Q: One target residue stands out at this site: a tryptophan, the only strand residue in a patch otherwise made of helices and loops. The target is putative pterin-4-alpha-carbinolamine dehydratase, and the binder is an 84-residue minibinder. What are the starting sequences?
Target: MTTKLSESEIQSALRERSAWTVVNGKLHREYKFADFIHAFGFMTCAALSAEAMNHHPEWFNVYNRLTIDLTTHDAGGITAKDFQLAAKLDALAAG
Starting binder: SVAEAQEAFRSYMRRAREAYSREGRSLSAAELQAAVVDLTREFMEELRDAKVVIVSISESAFGERVVGGEPPLSVEFEPARDRQ

Predicted starting complex, target first:
């Protein structure tokens, strides 16, 4: 029941998520942490959040940096679930 | 050893999951993050003592833990290398 968002819906949601962009049809953000310990702790909380939502990110980590891409494969694009996870991740990172 | 690192990681994840589940309603995201950072620091000390480094961190694939044995975070370890 997860519905692919229209371009205008995506752009509207992005106004509240200025650190996120669309790259290759996916929501994209890079996080930079103080050190690897903080990056690893964030990834732990993010993984637990993804498990709780049953919605999982694509990511790549190098030391204190983490690149995250979000998409909903079953819908063939970006959905509200992707933005819900993005909001959770941003709240965790602000902490 | 790698086996010691794997044990330490399982303990770390168990404690992190408990913090996530028990404190989410009464704690802010910042408080949860601080608690998990403390657990991560302890875990990293255990890896150092075991002479092991992390070489890969990935999020467990959706549905891959159907039997419930996989953690939400997959981590690969290798013995620490001599760097001269």
């Amino acid at each position: 029941m997860t519905t692919k968002l229209s371009e205008s819906e995506i752009q509207s949601a992005l106004r509240e998520r200025s650190a996120w962009t669309v790259v290759n049809g996916k929501l994209h953000r890079e996080y930079k942490f103080a050190d690897f310990i903080h990056a690893f702790g964030f990834m732990t909380c993010a993984a637990l959040s993804a498990e709780a939502m049953n919605h999982h990110p694509e990511w790549f980590n190098v030391y204190n940096r983490l690149t995250i891409d979000l998409t909903t494969h079953d819908a063939g694009g970006i959905t509200a679930k992707d933005f819900q996870l993005a909001a959770k991740l941003d709240a965790l990172a602000a902490g | 050893s790698v086996a010691e690192a794997q044990e330490a990681f399982r303990s770390y994840m168990r404690r992190a999951r408990e913090a996530y589940s028990r404190e989410g309603r009464s704690l802010s995201a910042a408080e949860l993050q601080a608690a998990v950072v403390d657990l991560t620091r302890e875990f990293m000390e255990e890896l150092r003592d075991a002479k092991v480094v992390i070489v890969s961190i990935s999020e467990s694939a959706f549905g891959e833990r159907v039997v419930g044995g996989e953690p939400p975070l997959s981590v690969e370890f290798e013995p620490a290398r001599d760097r001269q």

A: The tryptophan is Trp59, with His56 and Pro57 beside it. The target's Phe40, Thr44, Leu48 and Glu51 lie on the helical part of the site. Every structure and outcome discussed here is computed; nothing has been measured in a laboratory.

Q: The first round puts leucine in place of Glu23 and valine in place of Ile57. What do the old residues touch?

A: Glu23, in a binder loop, has no steady target contact. Ile57, on the first strand, packs against the target's Phe36, Phe40 and Met43. The pair comes out ahead in the prediction, so both changes join the reference. Val57 keeps all three contacts and Leu23 still makes none, so the contacts don't explain the gain.

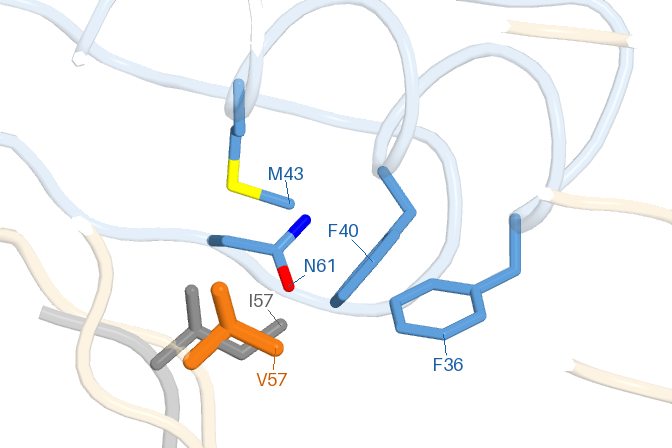
Valine in place of Ile57, with the old side chain gray, the new one orange and the target's Phe36, Phe40, Met43 and Asn61 blue. In every panel, a dashed line is a polar contact in that particular model; some don't hold up in repeat predictions, and the text doesn't count them.

Q: Next come serine in place of Arg17 and isoleucine in place of Phe43. What is at stake?

A: Arg17, on the first helix, lies against the target's Leu48 and forms a salt bridge with Glu51. Phe43, on the second helix, packs against Phe40. With both replaced, predicted affinity falls sharply, and the reference stands. Ser17 only grazes Leu48, and Ile43 has no steady contact. Gln33 gains a hydrogen bond to the backbone of Leu92, while Leu73 loses Met43. Serine has no charge to offer Glu51, which probably hurts, though the round can't separate the two changes.

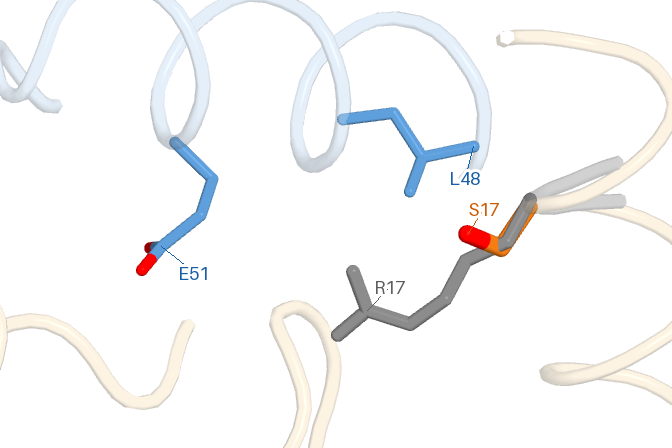
Serine in place of Arg17, near the target's Leu48 and Glu51.

Q: What about lysine in place of both Leu32 and Glu59?

A: Leu32, on the second helix, packs against the target's Cys45; the binder's Glu59, on the first strand, packs against the target's Trp59. The double change falls far behind in the prediction and is dropped. Lys32 hardly meets Cys45, while Lys59 reaches His56 and Trp59. Nearby, Tyr20 swaps Ser49 for Cys45, Gln33 gains Cys45 and Val36 loses Gly41. A charged side chain probably suits the spot by Cys45 poorly, but Lys59 may share the blame.

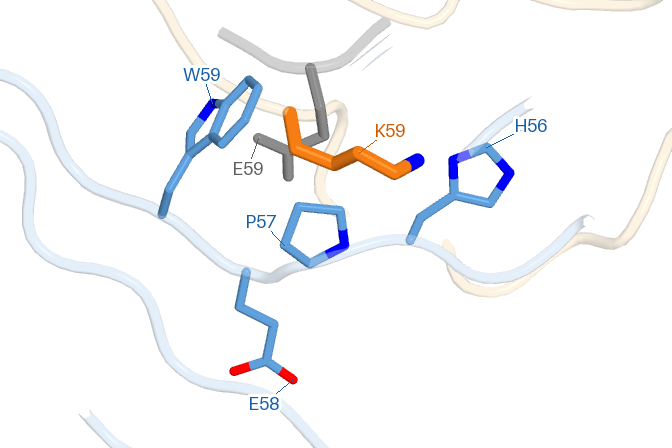
Lysine in place of the binder's Glu59, with the target's His56, Pro57, Glu58 and Trp59.

Q: Arg17 and Phe43 return, now as leucine in place of Arg17 and histidine in place of Phe43. Does the outcome shift?

A: The old contacts are the same: Leu48 and the Glu51 salt bridge for Arg17, Phe40 for Phe43. The modelled interface deteriorates badly, and the reference is unchanged. The model doesn't settle on a reliable placement, so new contacts can't be read. Leucine, like serine, cannot pair with Glu51's charge, a likely part of the loss.

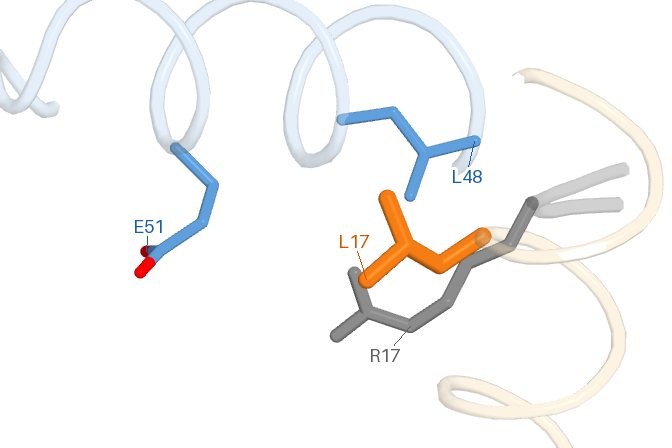
Leucine in place of Arg17, near the target's Leu48 and Glu51.

Q: The following round places alanine in place of Val57 and proline in place of Glu59. What do those positions hold?

A: Val57 packs against the target's Phe36, Phe40 and Met43, and the binder's Glu59 against Trp59. Predicted affinity rises, and both changes are carried forward. Ala57 keeps Phe40 and Met43 but gives up Phe36, and its backbone hydrogen-bonds to Trp59. Pro59 packs against the target's Pro57 and Trp59, while Leu73 loses Met43. A compact, nonpolar proline plausibly suits those two neighbors, though the gain belongs to the pair.

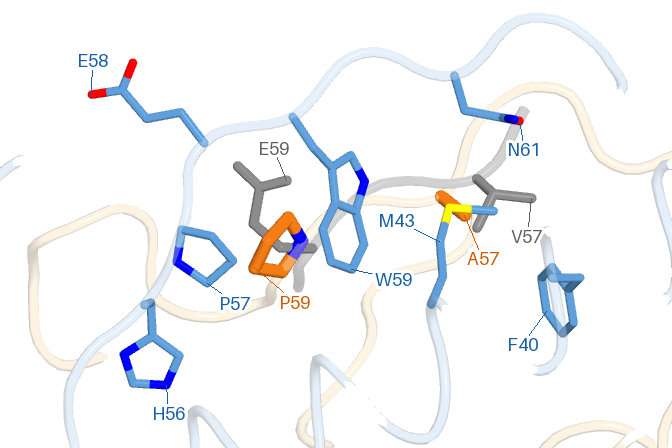
Alanine in place of Val57 and proline in place of Glu59, with the target's Phe40, Met43, His56, Pro57, Glu58, Trp59 and Asn61.

Q: Now tryptophan in place of Tyr12 and leucine in place of Phe62?

A: Tyr12, on the first helix, packs against the target's Phe40 and Thr44 and hydrogen-bonds to Thr44. Phe62, in a loop, packs against His73. The new pair comes out far behind in the prediction, and neither change is kept. No trustworthy arrangement emerges to show its contacts. Tryptophan is bulkier than tyrosine and lacks its hydroxyl, which may be the trouble.

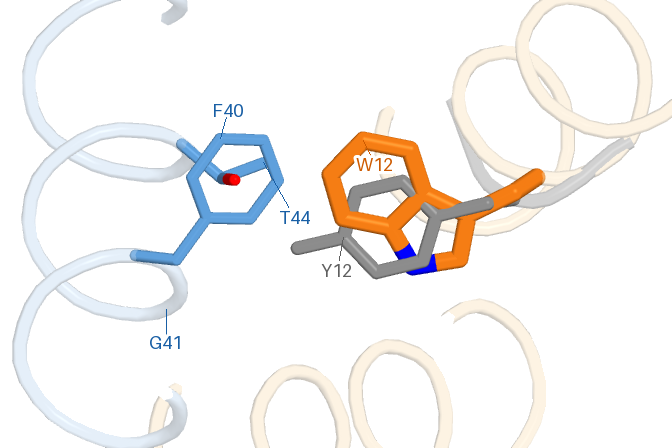
Tryptophan in place of Tyr12, near the target's Phe40, Gly41 and Thr44.

Q: Consider histidine in place of Met13 and tyrosine in place of Pro72.

A: Met13, on the first helix, packs against the target's Thr44. Pro72, in a loop, touches Ala47, Leu48 and Glu51. Predicted affinity falls, by a clear but not extreme step, and the reference stays. His13 makes only faint contact with Thr44 and Leu48. Tyr72 packs against Ala47, Ala50, Glu51 and His56 and hydrogen-bonds to Asn54; Phe9 gains Phe40, and Phe62 gains Asn54. The added contacts don't explain the loss.

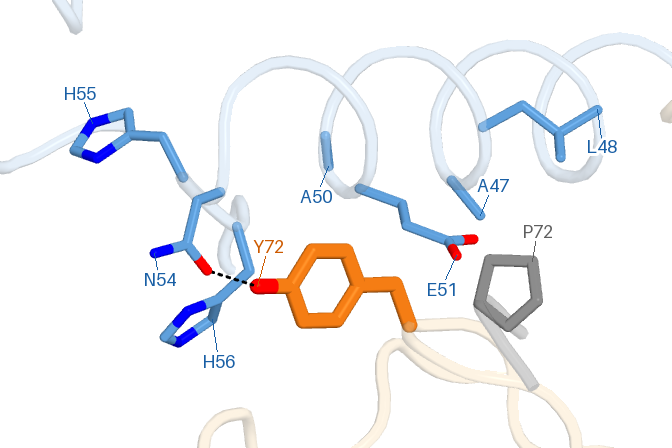
Tyrosine in place of Pro72, with the target's Ala47, Leu48, Ala50, Glu51, Asn54, His55 and His56.

Q: Then aspartate in place of Tyr20 and asparagine in place of Met44?

A: Tyr20, on the first helix, packs against the target's Leu48 and Ser49 and hydrogen-bonds to Ser49. Met44, on the second, packs against Phe36 and Phe40. Here the modelled interface deteriorates heavily, and the reference holds. Asp20 keeps only Leu48, Asn44 shifts to Ile37, and Arg41 loses Ile37. Small polar or charged side chains likely make poor partners for these nonpolar residues.

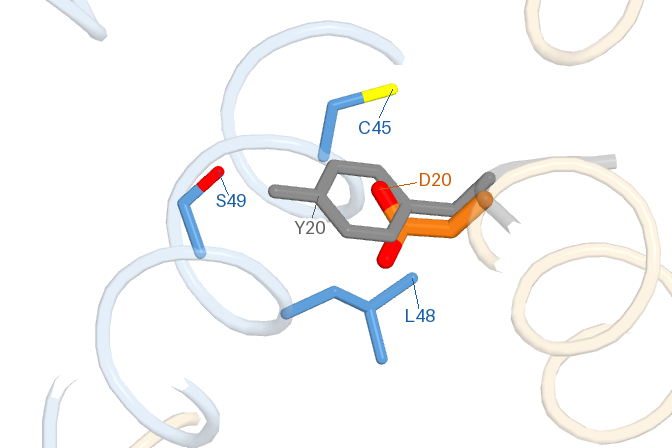
Aspartate in place of Tyr20, near the target's Cys45, Leu48 and Ser49.

Q: How about serine in place of Val36 and leucine in place of Pro72?

A: Val36, on the second helix, packs against the target's Gly41 and Cys45; Pro72 packs against Ala47, Leu48 and Glu51. Together the changes land far behind in the prediction, so the reference is untouched. Ser36 retains only Gly41, Leu72 retains Leu48 and Glu51, and Leu73 loses Ala47. Serine's smaller, more polar side chain may account for some of this.

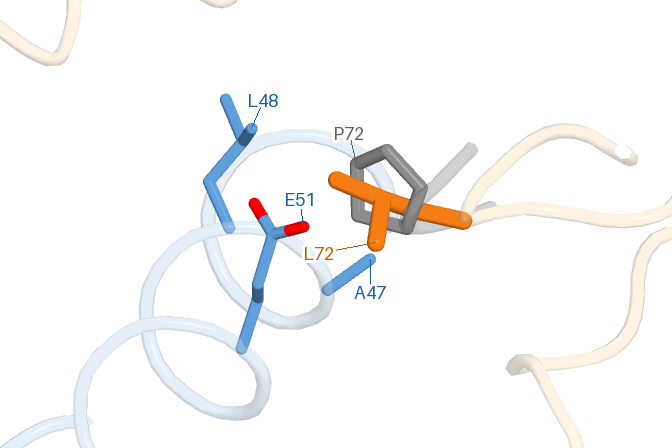
Leucine in place of Pro72, near the target's Ala47, Leu48 and Glu51.

Q: Another pair: leucine in place of Phe62 again, with asparagine in place of Leu73.

A: Phe62 packs against the target's His73, and the binder's Leu73, on the second strand, against Phe40, Ala47 and Trp59. Predicted affinity falls steeply, and both changes are discarded. The modelled placement is too uncertain to give contacts. Polar asparagine is probably a poor match for such nonpolar surroundings.

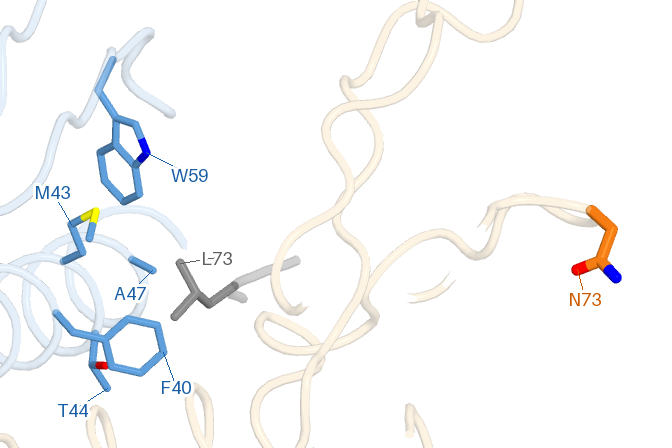
Asparagine in place of Leu73, laid onto the earlier design's placement, with the target's Phe40, Met43, Thr44, Ala47 and Trp59.

Q: And isoleucine in place of Met44 with aspartate in place of Glu70?

A: Met44 packs against the target's Phe36 and Phe40, while Glu70, in a loop, only skims Glu51. The prediction barely moves, and the reference stays as it was. Ile44 lightly touches Phe36 and Ile37, and Asp70 still skims Glu51. Isoleucine is at least still nonpolar, which may be why the thinner contact costs little.

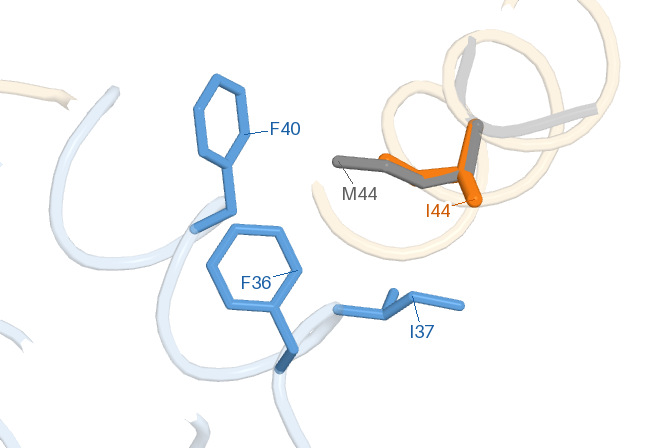
Isoleucine in place of Met44, near the target's Phe36, Ile37 and Phe40.

Q: What of valine in place of Gln33 and glutamate in place of Phe62?

A: Gln33, on the second helix, merely brushes the target's Leu92; Phe62 packs against His73. The modelled interface improves, and both changes enter the reference. Val33 now packs against Leu92, and neighboring Ala29 packs against Ala91 and Leu92. Glu62 has no steady contact. Nonpolar valine plausibly suits Leu92 better than glutamine does, although Glu62 could also contribute.

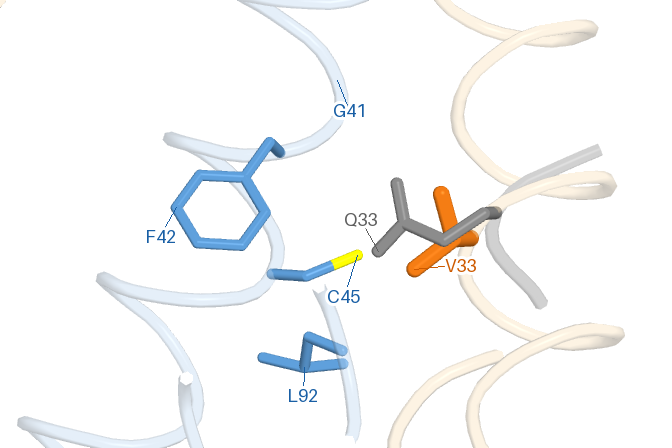
Valine in place of Gln33, with the target's Gly41, Phe42, Cys45 and Leu92.

Q: Next, isoleucine in place of Leu32 and tyrosine in place of Pro59?

A: Leu32 packs against the target's Cys45, and the binder's Pro59 against Pro57 and Trp59. This version comes out behind in the prediction, and the reference remains. Ile32 scarcely touches Cys45, whereas Tyr59 spreads over Ala47, Ala50, His56, Pro57 and Trp59. The weaker contact at Cys45 may outweigh the wider one, but the pair leaves that open.

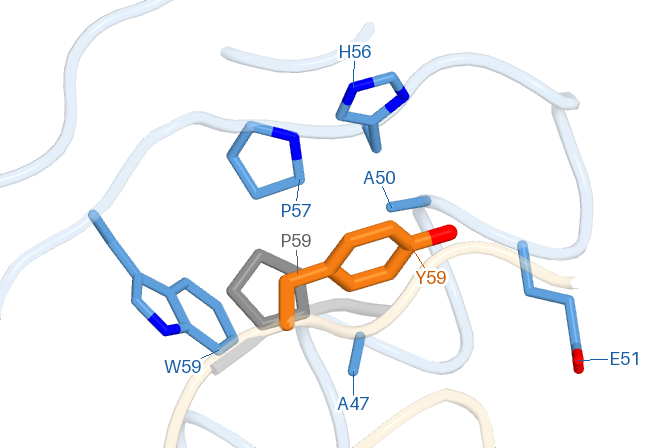
Tyrosine in place of the binder's Pro59, with the target's Ala47, Ala50, Glu51, His56, Pro57 and Trp59.

Q: Proline in place of Ala29 and methionine in place of Leu73: what changes?

A: Ala29, on the second helix, packs against the target's Ala91 and Leu92. Leu73 packs against Phe40, Thr44, Ala47 and Trp59. Predicted affinity is essentially level, so the reference is kept. Pro29 holds both old contacts, and Met73 holds all of its own and adds Met43. Both replacements are nonpolar like the originals, which fits the flat result.

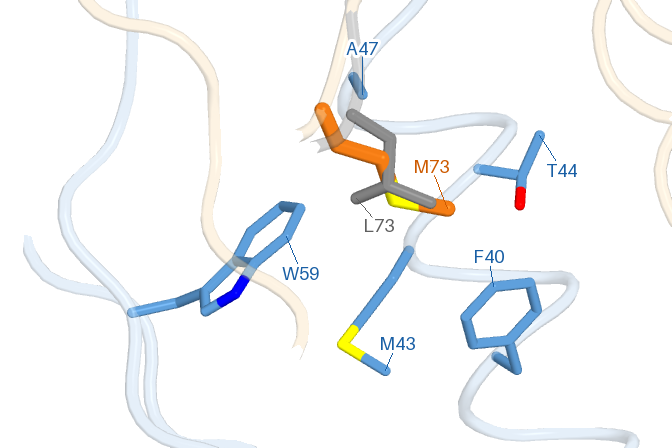
Methionine in place of Leu73, near the target's Phe40, Met43, Thr44, Ala47 and Trp59.

Q: The same proline in place of Ala29 comes back, with arginine in place of Val33.

A: Ala29 touches the target's Ala91 and Leu92; Val33 packs against Leu92. Again the result is about even, and the reference doesn't change. Pro29 keeps its contacts. Arg33 packs against Phe33 and hydrogen-bonds to the backbone of Leu92 and Ala93, while Ala30 loses Gly95. Those hydrogen bonds may offset the lost packing.

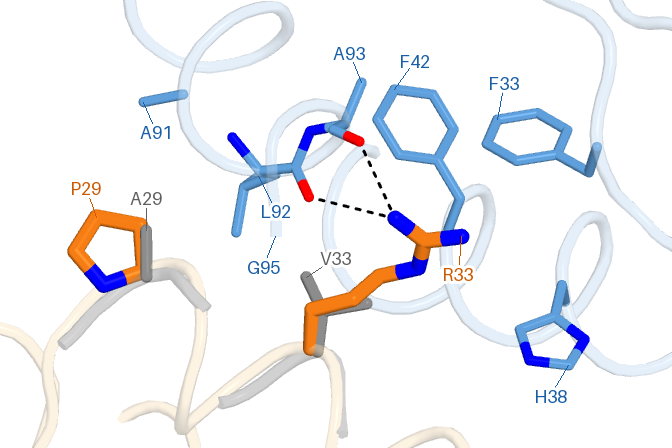
Arginine in place of Val33 and proline in place of Ala29, with the target's Phe33, His38, Phe42, Ala91, Leu92, Ala93 and Gly95.

Q: Do larger side chains fit there: methionine in place of Ala29 and leucine in place of Ala30?

A: Ala29 packs against the target's Ala91 and Leu92, and Ala30 against Gly95. With both enlarged, the modelled interface deteriorates, and the alanines stay. Yet Met29 and Leu30 touch the same residues as before, so the contacts don't explain the drop. Extra bulk may be hard to accommodate.

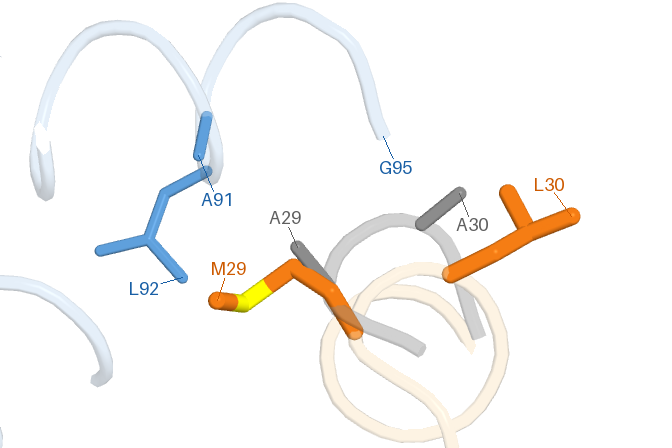
Methionine in place of Ala29 and leucine in place of Ala30, near the target's Ala91, Leu92 and Gly95.

Q: And serine in place of Tyr20 with isoleucine in place of Phe43?

A: Tyr20 packs against the target's Leu48 and Ser49 and hydrogen-bonds to Ser49; Phe43 packs against Phe40. Predicted affinity drops a long way, and the reference survives. The model gives no dependable contacts for the new pair. Serine is far smaller than tyrosine and has no aromatic ring, a probable handicap.

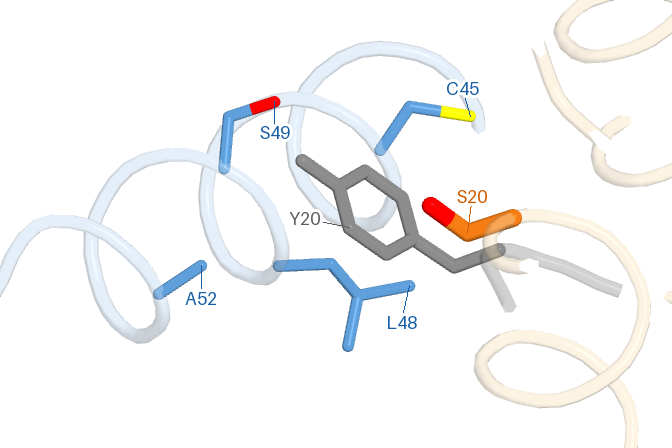
Serine in place of Tyr20, with the target's Cys45, Leu48, Ser49 and Ala52.

Q: Which design stands at the end?

A: The reference from the valine-33 round, carrying Leu23, Val33, Ala57, Pro59 and Glu62. It comes out far ahead of the start in the prediction, with a confidently modelled interface.
Final binder: SVAEAQEAFRSYMRRAREAYSRLGRSLSAAELVAAVVDLTREFMEELRDAKVVIVSASPSAEGERVVGGEPPLSVEFEPARDRQ

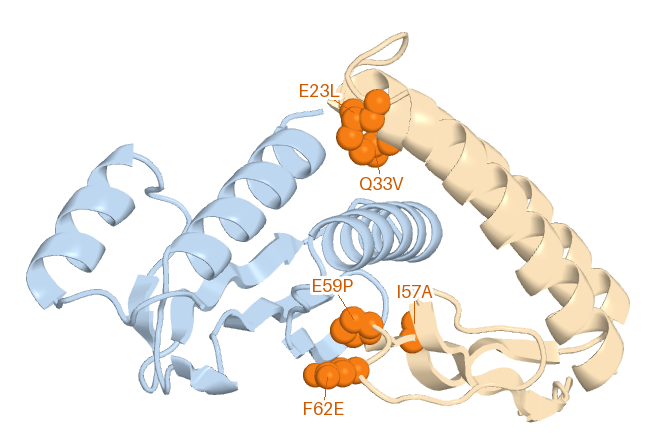
The whole final complex, with the target pale blue, the binder pale orange and the side chains that differ from the start as orange spheres.

Q: So what does this target want from a binder?

A: The predictions favor a first helix with Tyr12 at Phe40 and Thr44, Arg17 paired with Glu51, and Tyr20 at Leu48 and Ser49. Every replacement tried at these positions falls far behind, though always alongside a second change. On the second helix, they favor nonpolar side chains: Leu32 and Val36 near Cys45, and Phe43 against Phe40. Position 44 seems to tolerate isoleucine, while asparagine there belongs to a losing pair. Near Leu92 and Gly95, small alanines look safer than larger residues, and position 33 accepts valine or, about equally, arginine.

Around the target's Trp59, the favored pieces are a small residue at binder position 57, proline at 59, and leucine or methionine at 73. Proline at 72 also outlasts both of its replacements. The things to avoid are losing the positive charge facing Glu51, placing polar or charged groups in the nonpolar patches, and assuming that more contacts mean stronger predicted binding: the tyrosines tried at 59 and 72 both touch more, yet their rounds come out behind. Since the changes come in pairs, these remain leanings about single positions, not proofs.